The target is an RNA-binding protein from Thermanaerovibrio: MGGLGEDVFVPGRLVWVKRGACAGRWCVVLGRDLDGRVLVADGDCRSVLRPKRKNPKHLQPSSVVIEEVARLVSGGGSLNDGRIVSLISTRVGTLGV

The starting antibody Fv, numbered sequentially along each chain: VH: QVQLQQPGADLVRPGVSVKLSCKASGYFFIVGFMNWVKQRPGQGLEWIGMILQLDDQNRLSQKFKDKATLTVDKSSSTAYMQLSSPTSEDSAVYYCARMSFNSQYLDYWGQGTLVTVSA VL: DIVLTQSPASLTVSLGQRATISCRASKSLYYRGNNYLEWYQQKPGQPPKLLIYRASNLDSGIPARFSGSGSRTDFTLTINPVEADDVATYYCQQAYTTFLTFGGGTKLEIK

Predicted complex (target, then binder):
């Protein structure tokens, strides 16, 4: 696998969806599957419980990593759709300012 | 805190399939892979396979492809491994171990289930 | 499958001395700046415990007397100084592919 999370699509990465399902939305990366597709959710178009598998070329990564999501994979609590919506909205706001 | 709970022992009759469980708590279950590892008494560690906790996407070691079946139940945060047609060679401790998307190493391990296949 | 060959199979050292354990991979484990090799410690009756990840990174809570080095195919776990609590079997493991493998193990004893 050569490191599932070693490129820019690390858990917590804020990404813009360029094509396909959820196109035109900001999503957060949850991880990658065994075939290297990126698992994304926004808590609205795609629930954090049913993330979408996306080809990396259909995603534009931002410089933002949402640390609460990144810590989740290390065993830090839980995450729900409402929280994800709030986290994305807050961090997208900082991109424009 | 992450915990992986496994039953301590399971006595199994030869040829009767057994399904081992690994109940996870303390983390968002769907973010990662559950791994299964075999260890015979006095022997080394053998990787059986891994399963994406989100669904049934999995990889199995070639040695175990006809022996083990991996599944998950997201609603109970439980991973399963079924051993088909057990023989005395399947008598071992079976560990589950978590690999998070972030880490890509086995950071948390269950205590293991001792499977004994009776003669 | 990537074969990991550990040497020696067993090792006896004095308290306070250096222990060196080798792991050789049948192909390079290097990818984009990282070597995907882990080291685990296993004491009798216990599950394995992670020591070192990606060849050289010490896991949280592991004493600094444990260190990992090496690259591509040749890797080393060093314990210096060896303490009584270090009596265990040590395993290397690769995550270069989605088909993980373990080394055969190295049993550390203290004379």
């Amino acid at each position: 696998m050569g490191g599932l999370g070693e490129d820019v699509f690390v858990p917590g990465r804020l990404v813009w969806v360029k094509r396909g399902a959820c196109a035109g939305r900001w999503c957060v990366v949850l991880g990658r599957d065994l075939d290297g597709r990126v698992l994304v959710a926004d808590g609205d178009c795609r629930s954090v419980l049913r993330p979408k598998r996306k080809n990396p070329k259909h995603l534009q990564p931002s410089s933002v990593v949402i640390e609460e999501v990144a810590r989740l994979v290390s065993g830090g609590g839980s995450l729900n759709d409402g929280r994800i919506v709030s986290l994305i909205s807050t961090r997208v706001g900082t991109l424009g300012v | 805190q992450v915990q992986l709970q496994q039953p301590g022992a399971d006595l199994v009759r030869p040829g009767v399939s057994v399904k081992l469980s690994c109940k996870a708590s303390g983390y968002f279950f769907i973010v990662g892979f559950m791994n299964w590892v075999k260890q015979r008494p006095g022997q080394g560690l053998e990787w059986i396979g891994m399963i994406l906790q989100l669904d049934d996407q999995n990889r199995l070691s070639q040695k175990f492809k006809d022996k083990a079946t991996l599944t998950v139940d997201k609603s109970s945060s439980t991973a399963y491994m079924q051993l088909s047609s057990p023989t005395s060679e399947d008598s071992a401790v079976y560990y589950c171990a978590r690999m998070s998307f972030n880490s890509q190493y086995l950071d948390y391990w269950g205590q293991g289930t001792l499977v004994t296949v009776s003669a | 499958d990537i074969v990991l060959t550990q040497s020696p199979a067993s090792l006896t050292v004095s308290l306070g001395q250096r222990a060196t354990i080798s792991c050789r991979a049948s192909k390079s484990l290097y990818y984009r700046g990282n070597n995907y090799l882990e080291w685990y410690q296993q004491k009798p009756g216990q599950p394995p415990k992670l020591l070192i990840y990606r060849a050289s990174n010490l896991d949280s809570g592991i004493p600094a007397r444990f260190s990992g080095s090496g690259s591509r195919t040749d890797f080393t776990l060093t314990i210096n100084p060896v303490e009584a609590d270090d009596v265990a079997t040590y395993y290397c493991q690769q995550a270069y592919t989605t088909f993980l493998t373990f080394g055969g193990g190295t049993k550390l004893e203290i004379k």

All structures and outcomes here come from computation, and none has been measured in an experiment.

## Variant 1

What happens with aspartate in place of VH Leu52 and valine in place of VL Thr98?

Predicted affinity is lower, so the starting design stays. VH Asp52 gains a salt bridge to target Arg53, and VL Val98 still touches target Met1 and Leu34. However, VH Gln57 loses its contact with target Asp33 and its hydrogen bond to the target's Leu34 backbone, which may outweigh the gain.

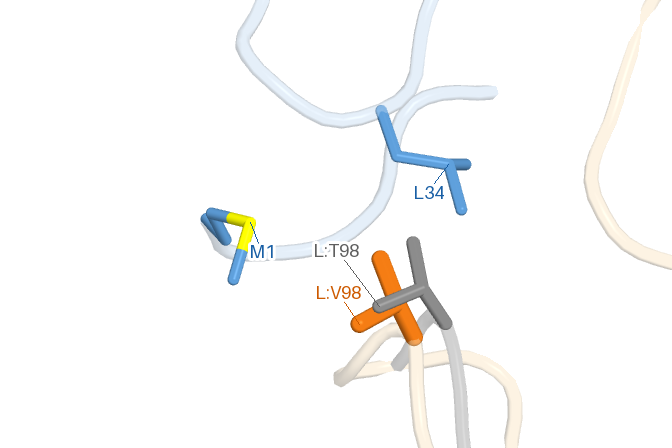
Valine in place of VL Thr98, with the old side chain gray, the new one orange, and target Met1 and Leu34 blue. These views use one predicted model apiece and draw its polar contacts as dashes; the text goes by what most predictions agree on, which may be fewer bonds.

## Variant 2

What about glycine in place of VL Tyr31 and glutamate in place of VL Thr97?

The predicted effect is neutral, and neither swap is kept. Removing the ring gives up an apparently dispensable contact with target Gly2. The glutamate, like the threonine, only grazes target Met1.

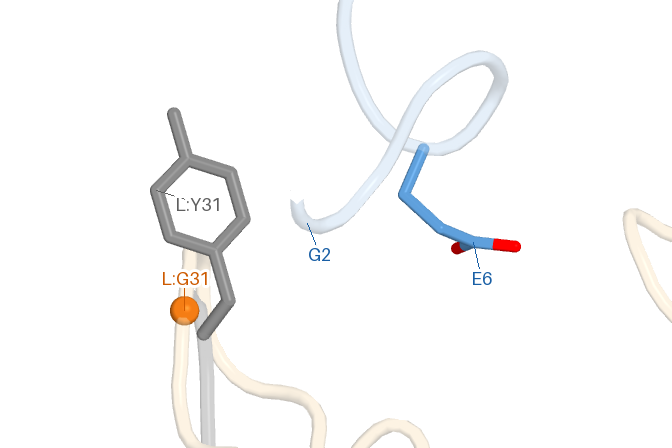
Glycine in place of VL Tyr31, with target Gly2 and Glu6.

## Variant 3

How do valine in place of VH Ile30 and phenylalanine in place of VH Leu54 fare?

The variant scores level with the running best and is set aside. VH Val30 keeps target Leu49 and adds Pro51, while VH Phe54 covers target Leu39 and Pro51 as leucine did. This hydrophobic patch seems to accept nonpolar partners of different sizes.

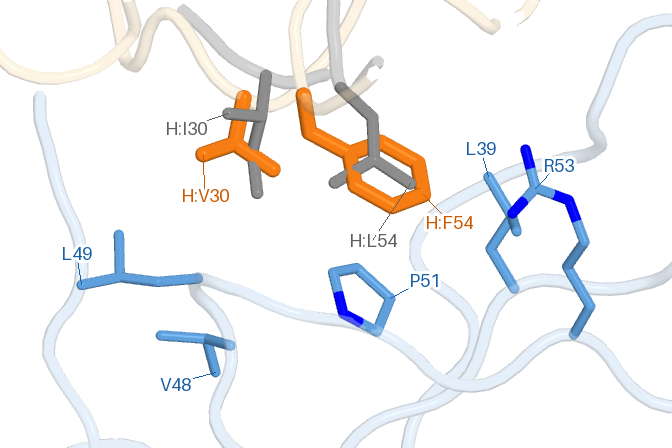
Valine in place of VH Ile30 and phenylalanine in place of VH Leu54, with target Leu39, Leu49 and Pro51.

## Variant 4

What does arginine in place of VH Asn102 do?

The modelled interface improves, making this the running best. Asparagine rested against target Pro11 and Val73, whereas arginine only brushes those residues and target Ala70 and Ser74. These light contacts do not explain the gain.

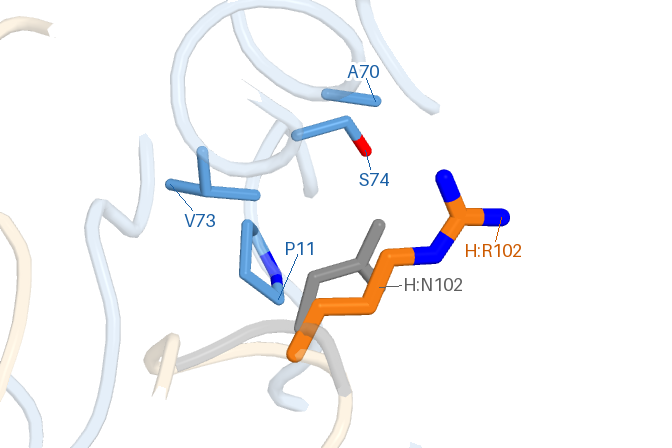
Arginine in place of VH Asn102, with target Pro11, Ala70, Val73 and Ser74.

## Variant 5

How does the design respond to phenylalanine in place of VL Thr98?

The modelled interaction gets weaker, so threonine stays. It touches target Met1, Leu4 and Leu34, while phenylalanine keeps only the leucines. VH Phe33, Met50 and Met99 also lose target Met1, suggesting that the small, polar threonine better accommodates the target's N-terminus.

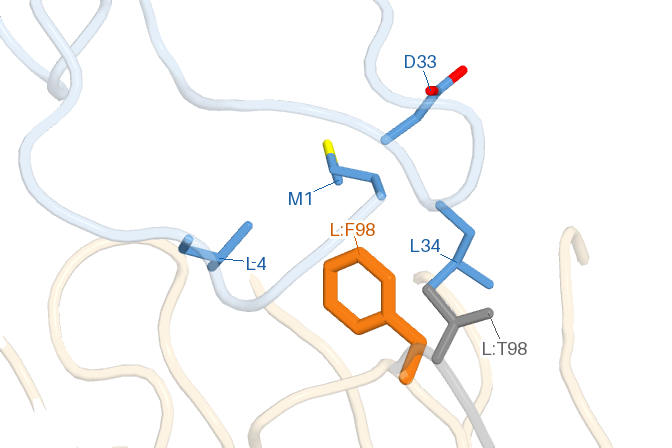
Phenylalanine in place of VL Thr98, with target Met1, Leu4 and Leu34.

## Variant 6

What follows from histidine in place of VH Gly26 and glutamate in place of VH Phe33?

The variant scores far below the running best and is dropped. Its placement on the target is too uncertain to read new contacts. The glycine had only skimmed target Gly75, but the phenylalanine lay against target Met1, Asp33 and Leu34. A negative charge plausibly suits those nonpolar and acidic neighbours poorly, though either swap could contribute.

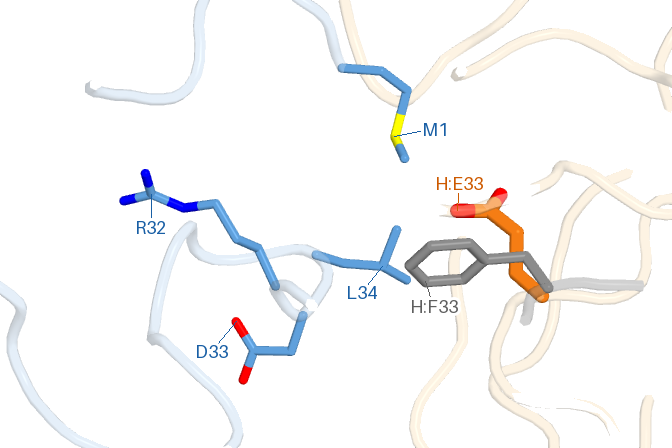
Glutamate in place of VH Phe33, laid onto the earlier design's pose, with target Met1, Asp33 and Leu34.

## Variant 7

What comes of aspartate in place of VH Tyr27 and glutamine in place of VH Ser100?

Predicted affinity is much lower, and both are discarded. VH position 27 shifts from target Gly75 to Gly77, and VH position 100 loses a faint contact with target Val73. VH Phe28 and Ile30 both come away from target Leu49, so disturbed hydrophobic packing may be the cost.

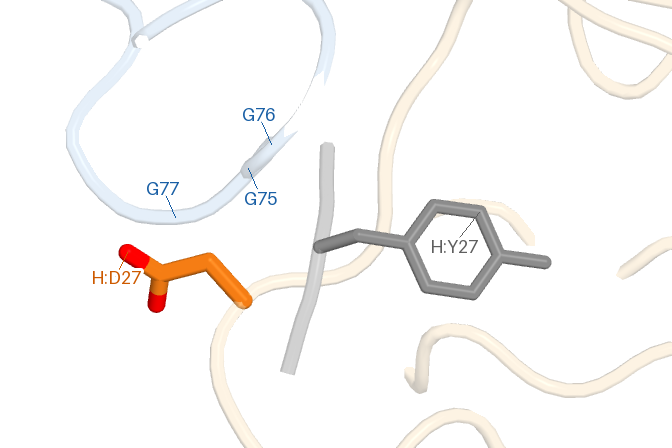
Aspartate in place of VH Tyr27, with target Gly75, Gly76 and Gly77.

## Variant 8

How does proline in place of VL Tyr96 compare?

The predicted effect is negative, so tyrosine remains. Its backbone hydrogen-bonds to those of target Met1 and Gly3, whereas proline keeps only the second bond. Proline's constrained backbone and missing amide hydrogen may fit the target's N-terminus less well.

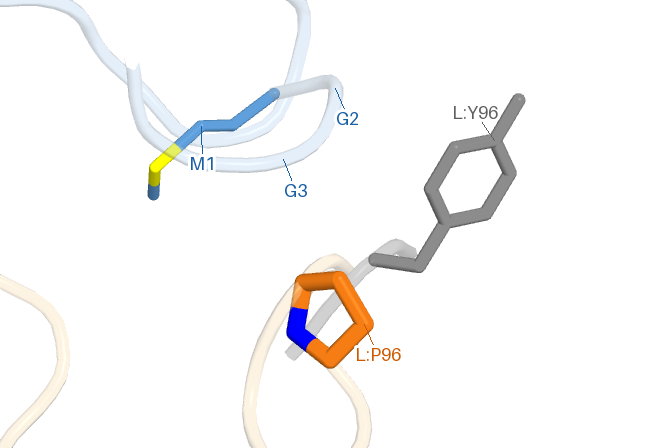
Proline in place of VL Tyr96, with target Met1, Gly2 and Gly3.

## Variant 9

What results from asparagine in place of VH Ile30 and leucine in place of VH Gln104?

Predicted affinity is about the same, and the running best stands. Asparagine replaces packing against target Leu49 with a hydrogen bond to its backbone. Leucine meets target Leu4, where glutamine met target Met1. These exchanges may roughly balance.

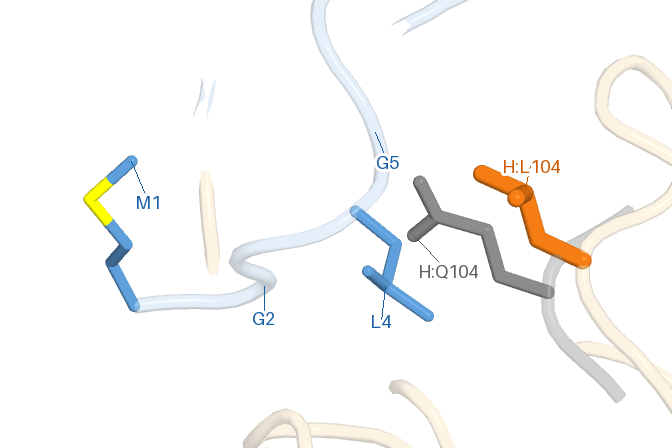
Leucine in place of VH Gln104, with target Met1 and Leu4.

## Variant 10

What is the effect of isoleucine in place of VH Gln57 and lysine in place of VH Arg102?

The modelled interface deteriorates sharply, and neither is kept. Isoleucine retains contact with target Asp33 and Leu34 and adds Arg53, but cannot make glutamine's hydrogen bonds to target Asp35 and the Leu34 backbone. Lysine settles against target Ser74. The lost bonds are a likely cause, though the swaps are not separated here.

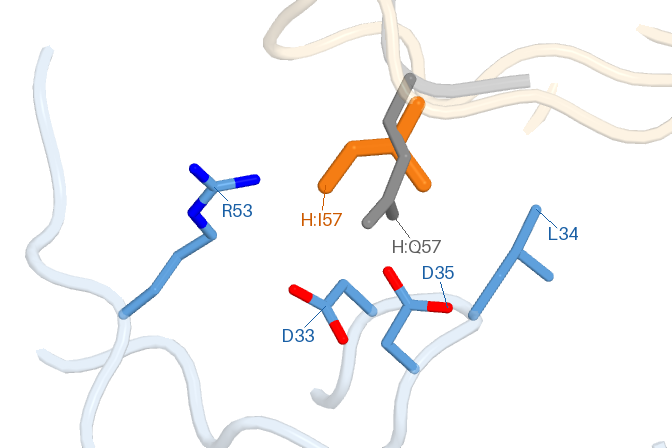
Isoleucine in place of VH Gln57, with target Asp33, Leu34, Asp35 and Arg53.

## Variant 11

How about tyrosine in place of VH Phe28 and histidine in place of VH Gln104?

The modelled interaction holds steady, and the pair is not adopted. Tyrosine keeps target Leu49, reaches Leu72 and hydrogen-bonds to the Val48 backbone. Histidine touches target Met1 as glutamine did. Extra contacts need not raise predicted affinity.

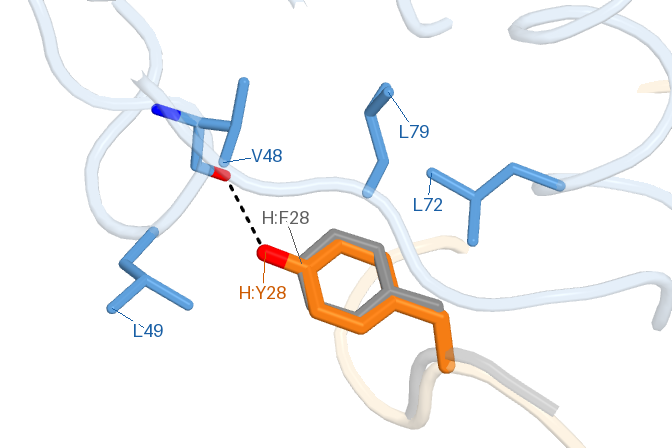
Tyrosine in place of VH Phe28, with target Val48, Leu49 and Leu72.

## Variant 12

What if lysine in place of VH Arg102 comes with serine in place of VL Thr97?

This scores alongside the running best, which stays. Lysine again lies against target Ser74, and serine preserves threonine's backbone hydrogen bond to target Met1. Since lysine is tolerated here, losing VH Gln57 probably drove the drop in variant 10.

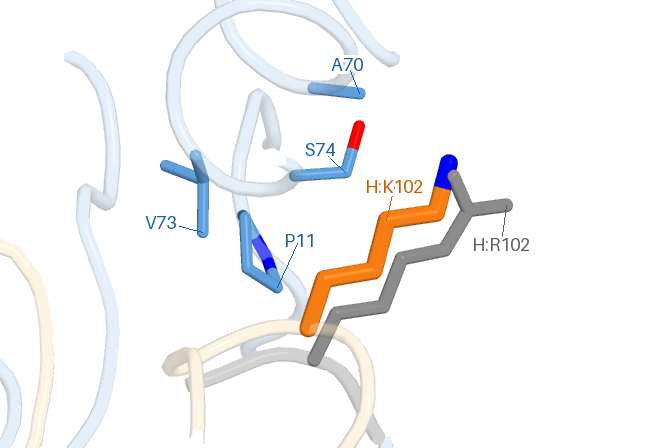
Lysine in place of VH Arg102, with target Ala70, Val73 and Ser74.

## Variant 13

Where does methionine in place of VL Thr98 lead?

Predicted affinity is lower, and the swap is dropped. Like phenylalanine, methionine keeps target Leu4 and Leu34 but loses Met1, which also parts from VH Phe33, Met50 and Met99. Valine kept target Met1 yet belonged to a losing pair, so both threonine's size and its hydroxyl may matter.

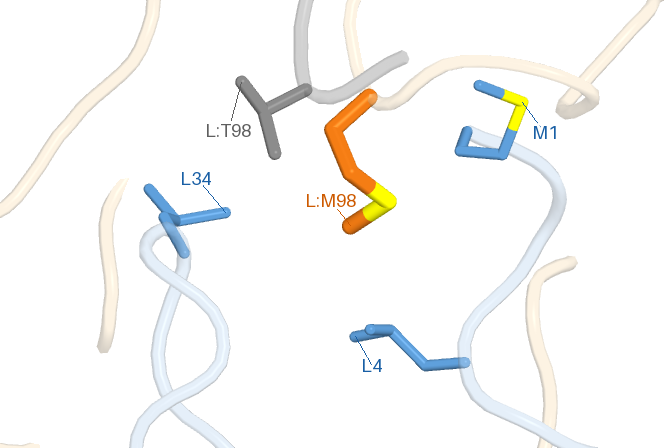
Methionine in place of VL Thr98, with target Met1, Leu4 and Leu34.

## Variant 14

What happens with threonine in place of both VH Phe28 and VH Phe101?

The predicted effect is negligible, and both rings stay. VH Thr28 trades target Val48 and Leu49 for packing and a backbone hydrogen bond at Leu79. VH Thr101 loses packing against target Leu30 and Leu39, keeps Gly31 and hydrogen-bonds to the Leu30 backbone. The polar bonds may offset the lost hydrophobic contact.

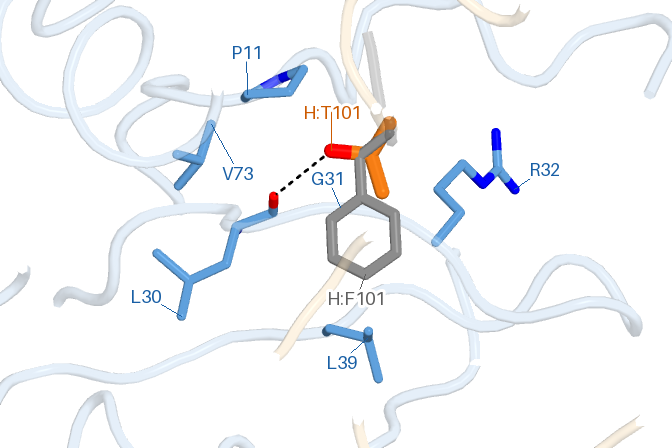
Threonine in place of VH Phe101, with target Leu30, Gly31 and Leu39.

## Variant 15

How does glutamate in place of VH Asp55 fare?

It scores below the running best, so aspartate remains. The salt bridge to target Arg53 fades to a glancing contact. With the charge unchanged, the extra methylene probably puts the carboxylate out of position.

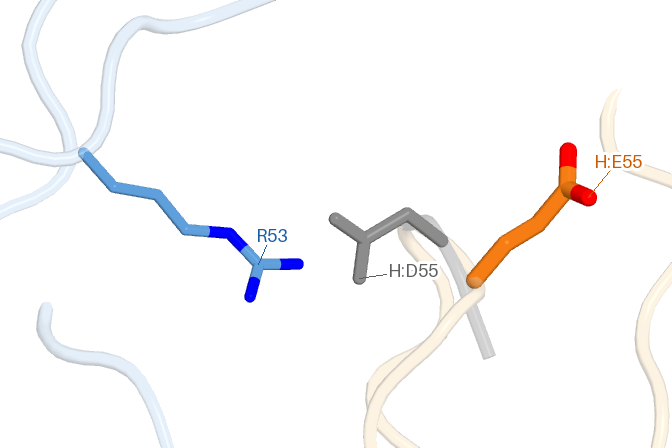
Glutamate in place of VH Asp55, with target Arg53.

## Variant 16

What do tyrosine in place of VH Phe33 and tryptophan in place of VL Tyr36 do?

The modelled interaction gets stronger, and both join the running best. VH Tyr33 keeps target Met1 and Leu34, gives up Asp33 and hydrogen-bonds to the Arg32 backbone. The broader VL Trp36 covers target Met1 as well as Gly2. Together they appear to outweigh the loss of backbone bonds from VL Tyr96 and Thr97 to target Met1.

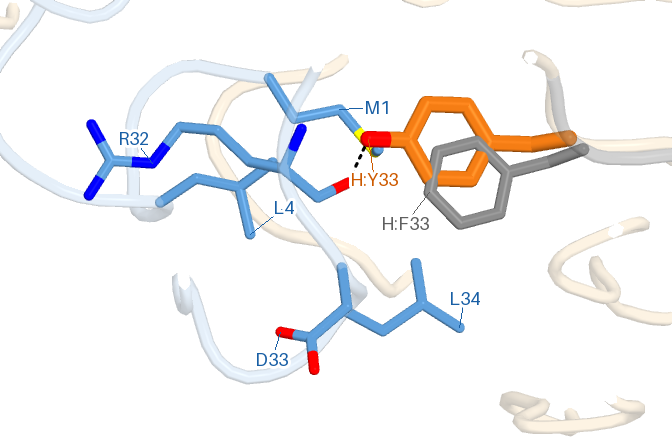
Tyrosine in place of VH Phe33, with target Met1, Arg32 and Leu34.

## Variant 17

What about isoleucine in place of VH Phe28 and leucine in place of VH Val31?

The predicted effect is positive, and both carry forward. In the running best, phenylalanine touched target Val48, Leu49, Ser78 and Leu79, of which isoleucine keeps only Leu79. Leucine retains valine's contact with target Val73 and extends to Leu30. That added hydrophobic reach may help, but neither swap is tested alone.

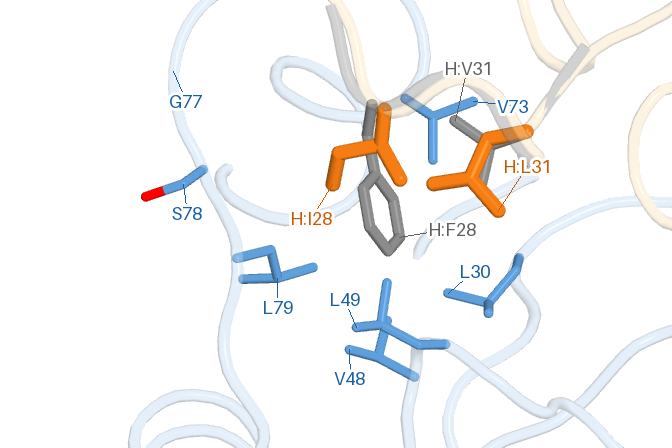
Isoleucine in place of VH Phe28 and leucine in place of VH Val31, with target Leu30, Val73 and Leu79.

## What the predictions favor

Variant 17 is the overall best and scores far above the start: VH: QVQLQQPGADLVRPGVSVKLSCKASGYIFILGYMNWVKQRPGQGLEWIGMILQLDDQNRLSQKFKDKATLTVDKSSSTAYMQLSSPTSEDSAVYYCARMSFRSQYLDYWGQGTLVTVSA VL: DIVLTQSPASLTVSLGQRATISCRASKSLYYRGNNWLEWYQQKPGQPPKLLIYRASNLDSGIPARFSGSGSRTDFTLTINPVEADDVATYYCQQAYTTFLTFGGGTKLEIK

It carries VH Ile28, Leu31, Tyr33 and Arg102, plus VL Trp36. In its confidently predicted interface, VH Arg102 forms a salt bridge with target Glu67, a contact not seen when that swap first appeared.

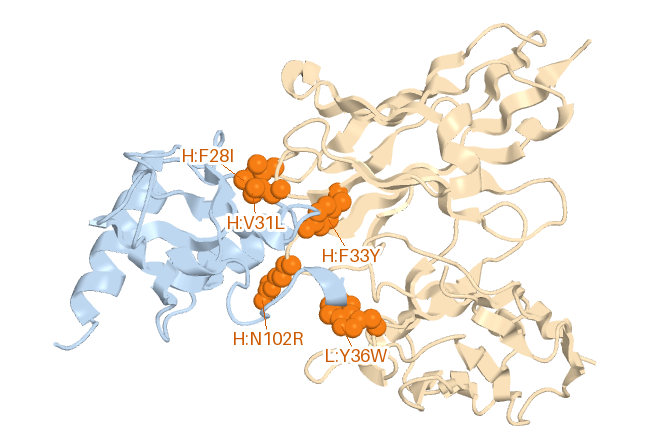
The final complex, with the target pale blue, the binder pale orange, and side chains that differ from the start as orange spheres.

The predictions favor nonpolar side chains at VH 31, 54 and 101 against the target surface formed by Leu30, Leu39, Pro51 and Val73. VH 28, 30 and 101 also tolerate polar residues that hydrogen-bond to the target backbone, at least in paired swaps. VH 102 suits a long, positive side chain.

The polar contacts look more exacting. They favor VH Asp55 opposite target Arg53, and VH Gln57, alongside VH Arg59, bonding to target Leu34 and Asp35. Around the target's N-terminus, the favored arrangement is aromatic VH Tyr33 and VL Trp36 with small, polar VL Thr98.

The predictions argue against bulk at VL 98, proline at VL 96 and a longer acid at VH 55. On the less direct evidence of paired swaps, they also disfavor acidic residues at VH 27, 33 and 52, and a nonpolar residue at VH 57.